Refining an antibody Fv against ParE

The target is the plasmid stabilization system protein ParE from Myxococcia. The antibody site is a mostly helical surface where acidic side chains lie beside nonpolar ones.

Target sequence: MIHLELHPGAAQEVDAIIDWYEDQREGLGAEFLAQLRRDLQSITENPRTNPPWPGARTRALDVRRFIMERFPFVLPYVMREDLVVVLAIAHVRRRPGYWLERAKPPRRR

Starting Fv: VH: EVQLQQSGAELVRPGALVKLSCKASGFNFAKYRMHWVKQRPEQGLELIGWIRLKYGILIYDPKFQDKASITADTSSNTAYLQLSSLTSEDTAVYYCARRNKTSLDYWGQGTTLTVSS VL: DIKMTQSPSSMSASLGESVTITCKASRDIDKKLSWYQQKPWKSPKTLIYYATKLADGVPSRFSGSGSGQDYSLTISSLESDDTATYYCLQSSESQVTFGSGTKLELK

In silico complex, binder last:
């Protein structure tokens, strides 16, 4: 079974994005979250079908990308055995790869 | 008429588990980021983490990820902080606080936790 | 991670004096900074939010200033009731960060 986690940085980004959309229109943050949850489920169903993130460093870390539906975000993630770790909820206009430090393997327990 | 009422003082032994509560009234509890803050004697304020129940968001400061468990119950308008494997370093006053956009605008009265060896 | 450097850690001042407490953020926080007063055995009380805005019921002798990374709390015309510890808080990110605190004592 494939499990999914958000890196703490990604979780913080979700919270900030919800605030931004709620400031634009009440309920829009909830729509964003509902779409994000559907997209996260899509990743867990087929985690190896999404294209790799381009670049030598991201390739060495086996970073893949999922383009979010309806909203202008990209979800970089890595796989560790049966675990998907989503590294960021990255706005398409933000500097690519600002989340690379999050791809470091955690200590195994 | 916003109020945050915290549970009473606790005296516990090392290694024990304790669950502190923070009951909210006068506002829509689920919409706000409800924070837990630790203050040891002669020390400053430390964020433990916060919960935003409406969106199911739960964030911990890394120092507390293996120490604290934050939950909430909409039916009672109550946030909870559970602390495990208690040591003398957990002796502190614990506050709950509501975040408005730029500040923690309402604070509970604090709960004193004493972990006696 | 935004670090907050608050100074001084403690200070003494006389009634009627004006004092200034500073907080420096490790990066631009866009005035998303608040100031709190805490008296012994009491929970913190909000003094200033959004760097410069006075919270309800707070005397006008308290004022906040700053932008970018550098912020100040000024207490003019000190009164005995101002003996307390003061904290800043940045809320520019989902995680908030407190300053280390400034203990103010009257001479």
């Amino acid at each position: 079974m494939i499990h999914l986690e958000l890196h703490p940085g990604a979780a913080q980004e979700v919270d900030a994005i919800i605030d931004w959309y709620e400031d634009q229109r009440e309920g829009l943050g909830a729509e964003f979250l509902a779409q994000l949850r559907r997209d996260l489920q899509s990743i867990t169903e087929n985690p190896r079908t999404n294209p790799p993130w381009p670049g030598a460093r991201t390739r060495a870390l086996d970073v893949r990308r999922f383009i979010m539906e309806r909203f202008p975000f990209v979800l970089p993630y890595v796989m560790r055995e049966d675990l998907v770790v989503v590294l960021a909820i990255a706005h398409v206009r933000r500097r690519p790869g600002y989340w690379l430090e999050r791809a470091k393997p955690p200590r195994r327990r | 008429e916003v109020q945050l009422q915290q549970s009473g003082a606790e005296l516990v032994r090392p290694g024990a588990l304790v669950k502190l509560s923070c009951k909210a009234s006068g506002f829509n509890f689920a919409k706000y980021r409800m924070h837990w803050v630790k203050q040891r004697p002669e020390q400053g304020l430390e964020l433990i983490g916060w919960i935003r129940l409406k969106y199911g968001i739960l964030i911990y400061d890394p120092k507390f990820q293996d120490k604290a468990s934050i939950t909430a119950d909409t039916s009672s308008n109550t946030a909870y902080l559970q602390l495990s494997s208690l040591t003398s370093e957990d002796t502190a006053v614990y506050y709950c606080a509501r975040r408005n956009k730029t500040s923690l605008d309402y604070w509970g009265q604090g709960t004193t936790l004493t972990v006696s060896s | 991670d935004i670090k907050m450097t608050q100074s001084p850690s403690s200070m003494s001042a006389s009634l009627g004096e004006s004092v200034t407490i500073t907080c420096k953020a490790s990066r631009d926080i866009d005035k998303k900074l608040s100031w709190y007063q805490q008296k012994p055995w009491k929970s913190p009380k909000t003094l200033i939010y959004y760097a410069t805005k006075l919270a309800d019921g707070v005397p006008s002798r308290f004022s906040g200033s700053g932008s970018g990374q550098d912020y100040s709390l000024t207490i003019s015309s000190l009164e005995s009731d101002d003996t307390a510890t003061y904290y800043c808080l940045q809320s520019s990110e989902s995680q908030v960060t407190f300053g280390s605190g400034t203990k103010l004592e009257l001479k």

Numbering is sequential along each chain, with antibody residues marked VH or VL. Every structure and outcome here comes from prediction, and none has been measured.

In the starting model, VH Arg33 and Arg52 form salt bridges with ParE Asp15 and Asp19. The second VH loop, CDR-H2, also lies against ParE Ala11, Gln12, Ile18 and Leu33. This design is the first baseline, and a mutant that outperforms the baseline takes its place.

Mutant 1. The replacements are VH asparagine 28 to aspartate, alanine 30 to serine and arginine 99 to glutamine, with VL alanine 51 to threonine. None of the original residues touches ParE consistently. The mutant underperforms greatly in silico, and no reliable complex emerges. Direct contacts do not explain the loss, although a more negative antibody may suit this acidic site poorly.

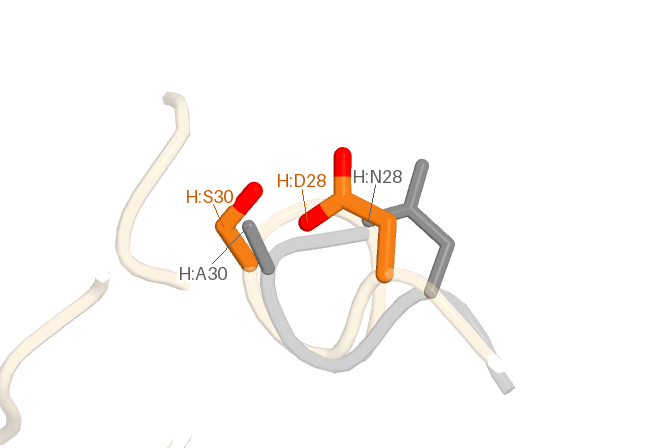
VH asparagine 28 to aspartate and alanine 30 to serine, with old side chains gray and new ones orange; ParE residues, blue in close-ups, are too distant to appear here. Dashes in these pictures mark polar contacts in a single prediction; the description keeps to bonds found in a majority of the models.

Mutant 2. VH isoleucine 57 goes to valine and isoleucine 59 to tryptophan. The former rests against ParE Asp15, the latter against ParE Ala11 and Gln12. The pair is computed to be strongly unfavorable and leaves the docking uncertain. A bulky indole may not fit against the helix, though the valine could also contribute.

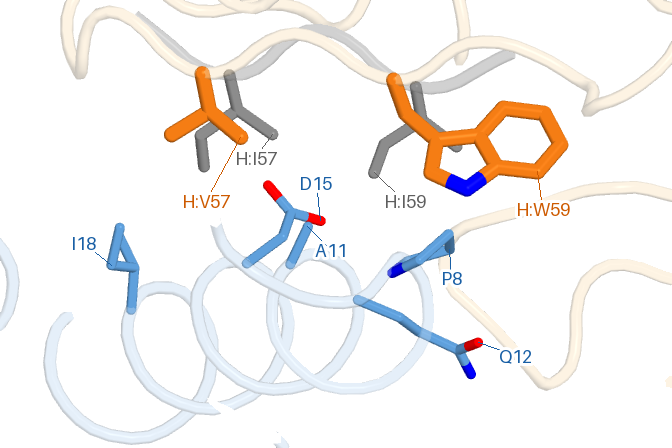
VH isoleucine 57 to valine and isoleucine 59 to tryptophan, beside ParE Ala11, Gln12 and Asp15.

Mutant 3. In VH, tryptophan 50 changes to tyrosine, arginine 52 to tyrosine, tyrosine 55 to phenylalanine and isoleucine 59 to phenylalanine. On ParE, the tryptophan covers Asp15, the arginine pairs with Asp15 and Asp19, the tyrosine meets Ile18 and Leu33, and the isoleucine meets Ala11 and Gln12. This mutant is predicted to bind far more weakly and has no well-defined orientation. Removing a positive charge from beside the aspartates is one plausible cause.

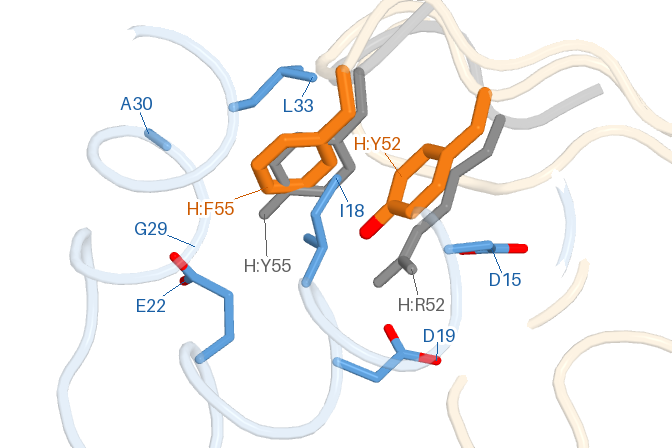
VH tyrosine 55 to phenylalanine and arginine 52 to tyrosine, with ParE Asp15, Ile18, Asp19 and Leu33.

Mutant 4. VH tyrosine 55 to asparagine, isoleucine 57 to tryptophan and isoleucine 59 to phenylalanine accompany VL serine 94 to histidine. The VH residues cover ParE Ala11, Gln12, Asp15, Ile18 and Leu33, while the serine hydrogen-bonds to ParE Asp15 and the Gln12 backbone. The set underperforms by a wide margin in silico, without a dependable structure of the complex. Larger rings may crowd the helix, while asparagine offers the nonpolar patch little.

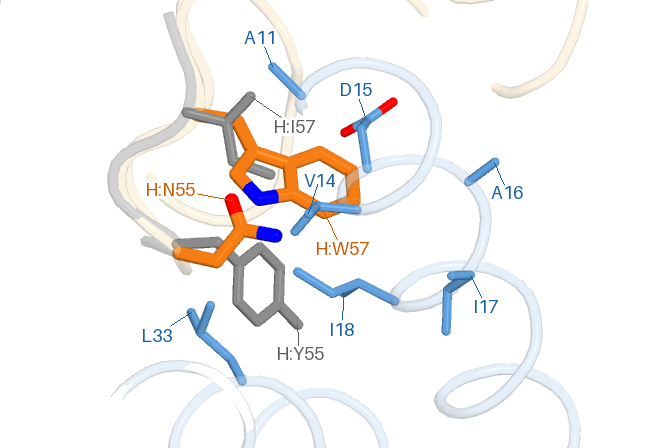
VH isoleucine 57 to tryptophan and tyrosine 55 to asparagine, overlaid on the baseline pose near ParE Asp15, Ile18 and Leu33.

Mutant 5. VH asparagine 28 goes to serine and arginine 99 to glutamine, and neither original makes a lasting contact with ParE. The result is computed to be highly unfavorable, with the binding mode unresolved. The glutamine is shared with mutant 1, which suggests that VH Arg99 matters indirectly, through charge or loop support, but it is not tested alone.

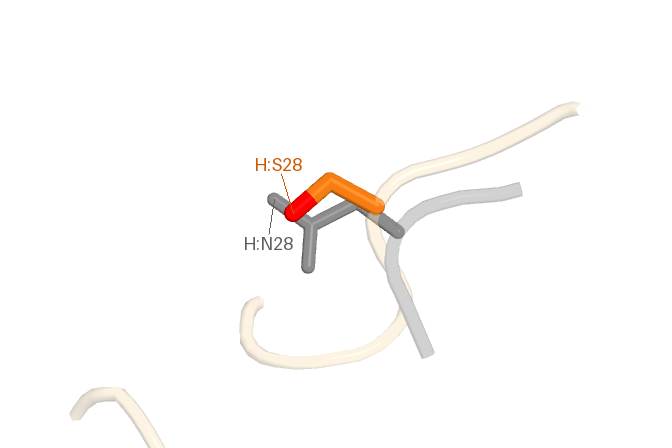
VH asparagine 28 to serine, with no ParE residue near enough to draw.

Mutant 6. VH isoleucine 57 to threonine and isoleucine 59 to lysine alter the side chains lying on ParE Asp15 and on ParE Ala11 and Gln12, respectively. Much weaker binding is predicted, and the Fv cannot be placed with confidence. Even on an acidic target, a long charged chain may be a poor match for the surface around an alanine.

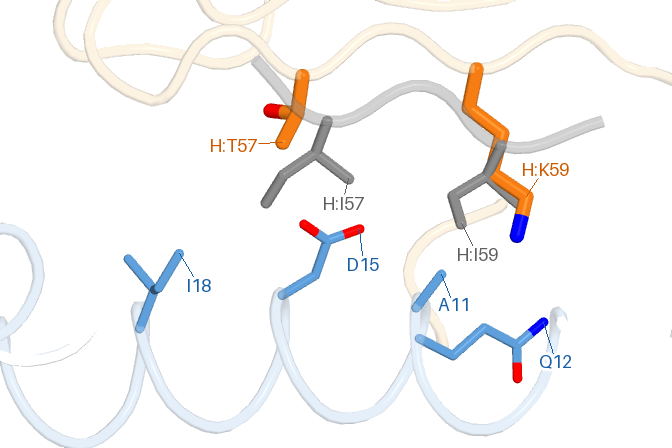
VH isoleucine 59 to lysine and isoleucine 57 to threonine, with ParE Ala11, Gln12, Asp15 and Ile18.

Mutant 7. The VH replacements are arginine 52 to isoleucine, tyrosine 55 to valine, glycine 56 to glutamate and lysine 101 to leucine. On ParE, the arginine bridges Asp15 and Asp19, the tyrosine covers Ile18 and Leu33, the glycine grazes Arg37, and the lysine pairs with Asp23. In silico the mutant underperforms severely and yields no trustworthy pose. Removing basic side chains while adding an acid probably spoils the charge match.

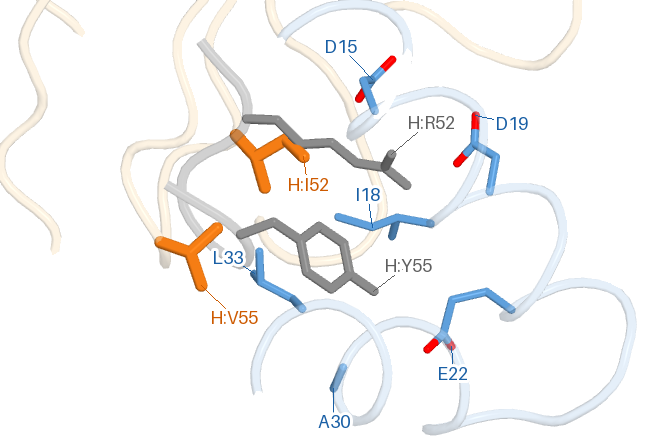
VH tyrosine 55 to valine and arginine 52 to isoleucine, overlaid on the baseline pose near ParE Asp15, Ile18, Asp19 and Leu33.

Mutant 8. VH tyrosine 55, which lies on ParE Ile18 and Leu33, changes to leucine, and VH isoleucine 59, on ParE Ala11 and Gln12, changes to valine. The mutant is predicted to bind much more weakly, and its contacts cannot be assigned. Valine is the milder change, so loss of the aromatic ring is the likelier cause.

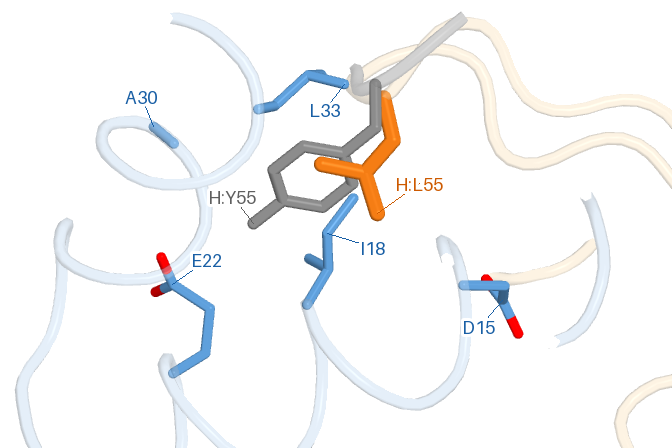
VH tyrosine 55 to leucine, overlaid on the baseline pose near ParE Ile18, Glu22, Ala30 and Leu33.

Mutant 9. VH tryptophan 50 goes to methionine, isoleucine 57 to asparagine, leucine 58 to isoleucine and isoleucine 59 to valine. VH Trp50 and Ile57 press against ParE Asp15, VH Leu58 has no regular partner, and VH Ile59 meets ParE Ala11 and Gln12. The combination is computed to be favorable and becomes the baseline. VH Asn57 now hydrogen-bonds to ParE Asp15, VH Met50 and Val59 preserve the earlier packing, and VH Ile58 brushes ParE Ala11. Nearby, VH Arg52 gains contact with ParE Ile18 and a hydrogen bond to the Asp15 backbone, while VH Tyr55 hydrogen-bonds to ParE Glu22. Giving a covered carboxylate a polar partner probably helps, and smaller side chains may let the loop settle, but no single replacement can be credited.

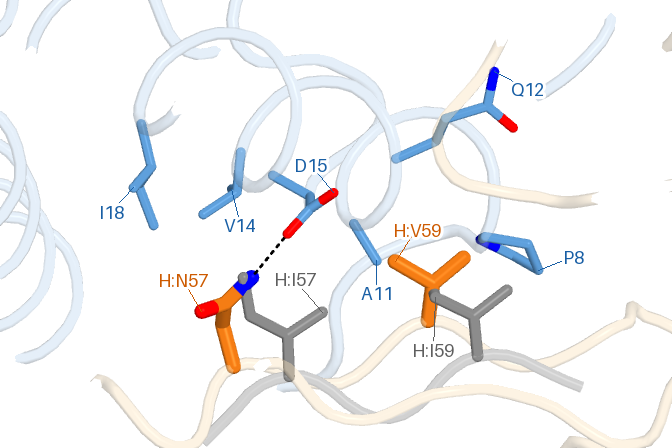
VH isoleucine 59 to valine and isoleucine 57 to asparagine, with ParE Ala11, Gln12, Asp15 and Ile18.

Mutant 10. VH arginine 33 to asparagine is paired with VH lysine 54 to leucine. The arginine forms salt bridges with ParE Asp15 and Asp19, whereas the lysine only skims ParE Glu22 and Glu26. The mutant greatly underperforms the baseline in silico, with no convincing docked arrangement. A short, neutral asparagine cannot supply those salt bridges, which likely accounts for much of the loss.

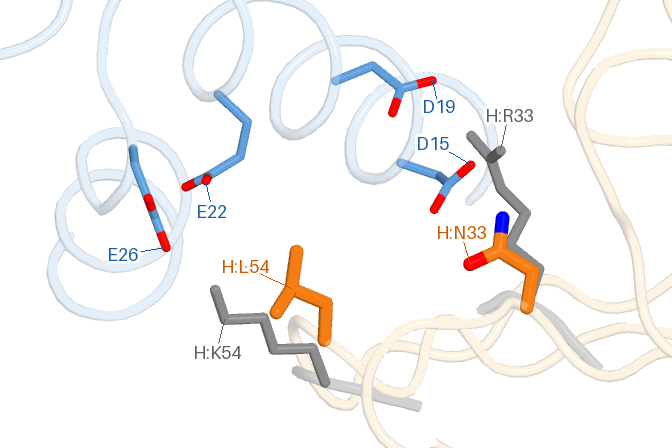
VH arginine 33 to asparagine and lysine 54 to leucine, overlaid on the baseline pose near ParE Asp15, Asp19, Glu22 and Glu26.

Mutant 11. VH tyrosine 55 changes to lysine and valine 59 to arginine. The tyrosine covers ParE Ile18, Ala30 and Leu33 and hydrogen-bonds to ParE Glu22, and the valine sits on ParE Ala11 and Gln12. These replacements are computed to be very unfavorable, leaving the interface undefined. Added positive charge apparently cannot substitute for nonpolar packing here.

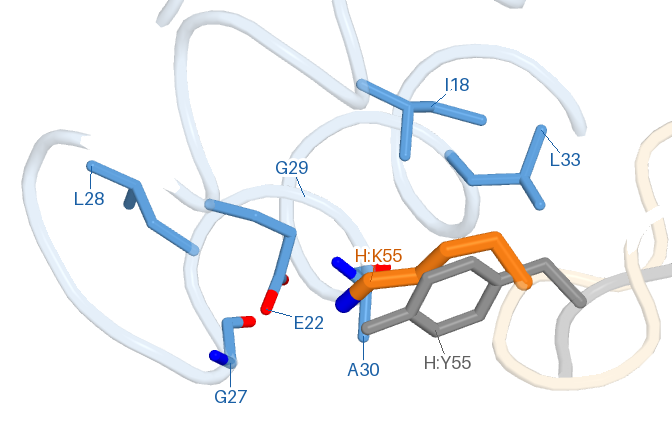
VH tyrosine 55 to lysine, overlaid on the baseline pose near ParE Ile18, Glu22, Ala30 and Leu33.

Mutant 12. VH tyrosine 55 to phenylalanine comes with VL glutamine 95 to histidine. The tyrosine contacts ParE Ile18, Glu22, Ala30, Leu33 and Arg37, and the glutamine just reaches ParE Gln12. This mutant is predicted to bind more tightly, and both replacements are carried forward. VH Phe55 lies against ParE Ile18, Glu22 and Ala30 and keeps the backbone hydrogen bond to ParE Arg37, so the hydroxyl appears dispensable. The backbone of VL His95 hydrogen-bonds to ParE Gln12, while VL Glu93 loses its own bond to that residue. VH Arg52 also leaves ParE Ile18, and VH Asp66 nears the like-charged ParE Glu5. These mixed changes leave the source of the gain unclear.

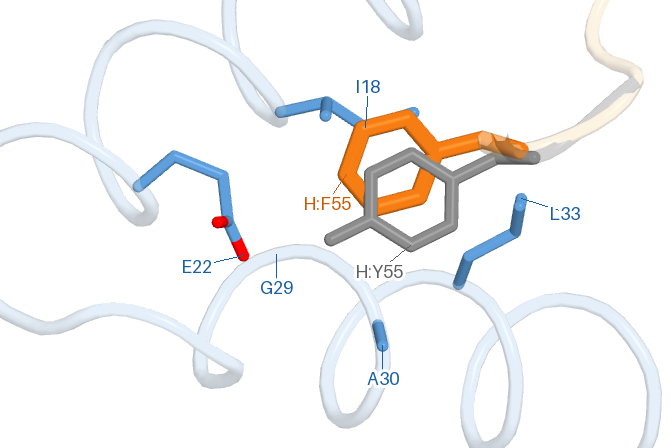
VH tyrosine 55 to phenylalanine, with ParE Ile18, Glu22, Ala30 and Leu33.

Mutant 13. VH arginine 52 goes to histidine, asparagine 57 to threonine and isoleucine 58 to leucine, alongside VL glutamate 93 to aspartate. On ParE, the arginine engages Asp15 and Asp19, the asparagine Asp15 and Ile18, and the glutamate Gln12, while the isoleucine grazes Ala11. The mutant underperforms in silico. VH His52 hydrogen-bonds to ParE Asp15 without the salt bridges, and VH Thr57 touches ParE Leu33 in place of its earlier partners. VL Asp93 scarcely reaches ParE Gln12, and VL His95 loses its bond there. A new salt bridge from VH Lys54 to ParE Glu22 seemingly cannot offset the thinner network around the aspartates.

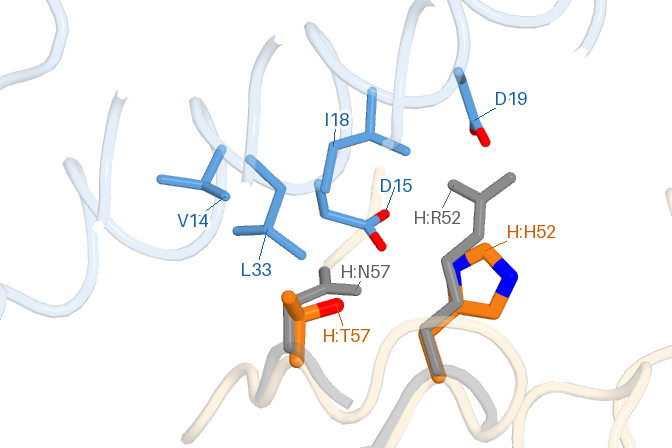
VH asparagine 57 to threonine and arginine 52 to histidine, with ParE Asp15, Ile18, Asp19 and Leu33.

Mutant 14. In VL, glutamate 93 changes to serine and serine 94 to aspartate. VL Glu93 rests on ParE Gln12, and VL Ser94 hydrogen-bonds to ParE Asp15. Binding is predicted to be far weaker, and the model settles on no clear complex. The new aspartate would put a negative charge where ParE Asp15 had a hydrogen-bond donor, so repulsion is a likely reason.

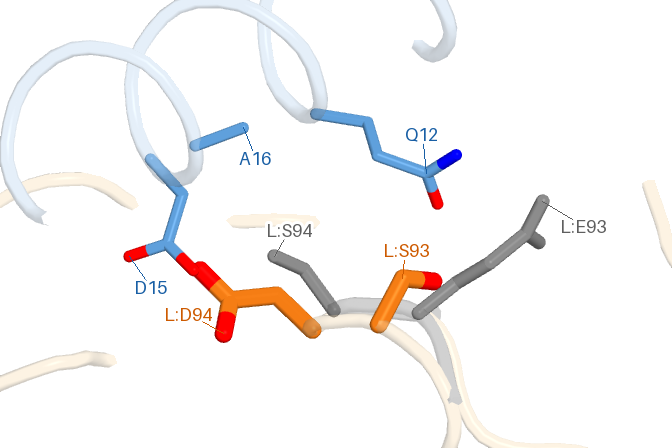
VL serine 94 to aspartate and glutamate 93 to serine, overlaid on the baseline pose near ParE Gln12, Asp15 and Ala16.

Mutant 15. The replacements are VH leucine 53 to proline and VL glutamate 93 to proline. The leucine has no persistent contact, and the glutamate leans on ParE Gln12. The pair outperforms in silico and joins the baseline. Neither proline touches ParE steadily, and VL His95 loses its backbone bond to ParE Gln12, so contacts do not explain the gain. Stiffer loops or the removal of an acid may be responsible.

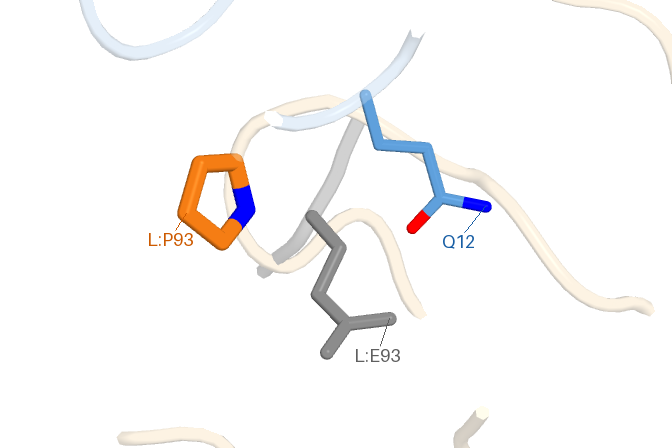
VL glutamate 93 to proline, beside ParE Gln12.

Mutant 16. VH methionine 50 to tryptophan and asparagine 57 to isoleucine restore the starting residues. The methionine lies against ParE Asp15, and the asparagine hydrogen-bonds to that residue and touches ParE Ile18. The reversion is computed to be strongly unfavorable, with no credible pose. This supports a role for one or both positions in the gain of mutant 9. The starting design docks with these same residues, so their effect probably depends on the surrounding sequence.

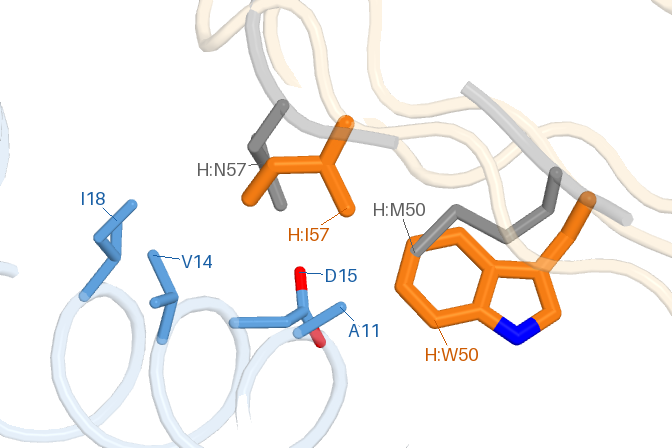
VH asparagine 57 to isoleucine and methionine 50 to tryptophan, with ParE Ala11, Val14, Asp15 and Ile18.

Mutant 17. VH arginine 52 to alanine, asparagine 57 to tyrosine and valine 59 to arginine are combined with VL proline 93 to threonine. VH Arg52 and Asn57 both bond to ParE Asp15, VH Val59 covers ParE Ala11 and Gln12, and the proline has no stable partner. The mutant is predicted to bind far more weakly, and its placement is uncertain. It probably dismantles the polar network and crowds the helix at once.

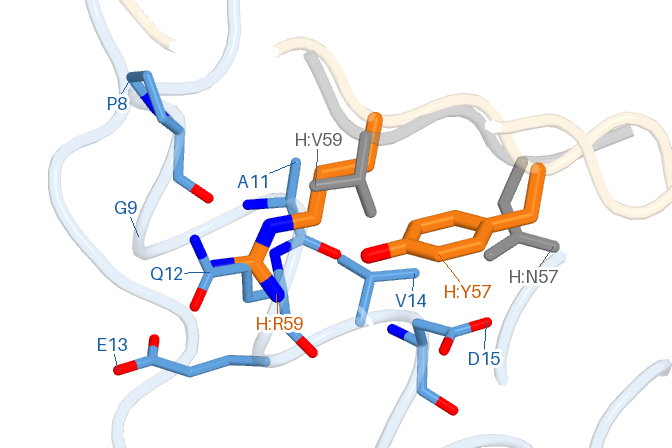
VH asparagine 57 to tyrosine and valine 59 to arginine, overlaid on the baseline pose near ParE Pro8, Ala11, Gln12 and Asp15.

The best design is mutant 15, which includes the replacements from mutants 9 and 12 and far outperforms the start in silico. It carries VH Met50, Pro53, Phe55, Asn57, Ile58 and Val59, with VL Pro93 and His95.

Final Fv: VH: EVQLQQSGAELVRPGALVKLSCKASGFNFAKYRMHWVKQRPEQGLELIGMIRPKFGNIVYDPKFQDKASITADTSSNTAYLQLSSLTSEDTAVYYCARRNKTSLDYWGQGTTLTVSS VL: DIKMTQSPSSMSASLGESVTITCKASRDIDKKLSWYQQKPWKSPKTLIYYATKLADGVPSRFSGSGSGQDYSLTISSLESDDTATYYCLQSSPSHVTFGSGTKLELK

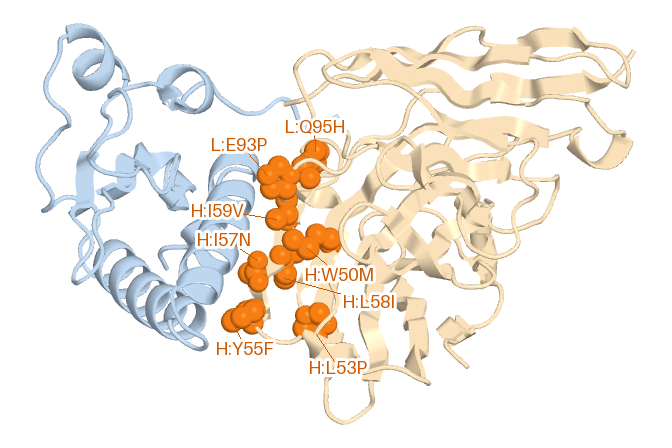
The final complex, with ParE pale blue, the Fv pale orange and side chains that differ from the start as orange spheres.

The final interface is modelled with confidence and extends into the framework. VH Pro62 and Gln65 rest on ParE Pro8, and VH Asp66 pairs with ParE Arg108 while remaining close to ParE Glu5.

The predictions favor a binder organized around ParE Asp15 and Asp19. Arginines at VH 33 and 52 supply the salt bridges, while small neutral donors, VH Asn57 and VL Ser94, and the flexible VH Met50 surround ParE Asp15. They also favor an aromatic ring at VH 55 over ParE Ile18 and Ala30, and a compact nonpolar residue at VH 59 against ParE Ala11 and Gln12. Prolines at VH 53 and VL 93 are favorable as a pair. The models argue against removing those arginines or VH Arg99, placing an acid at VL 94, losing the ring at VH 55, or putting bulky or positively charged residues at VH 59. Because every mutant combines replacements, each preference for an individual position remains an inference.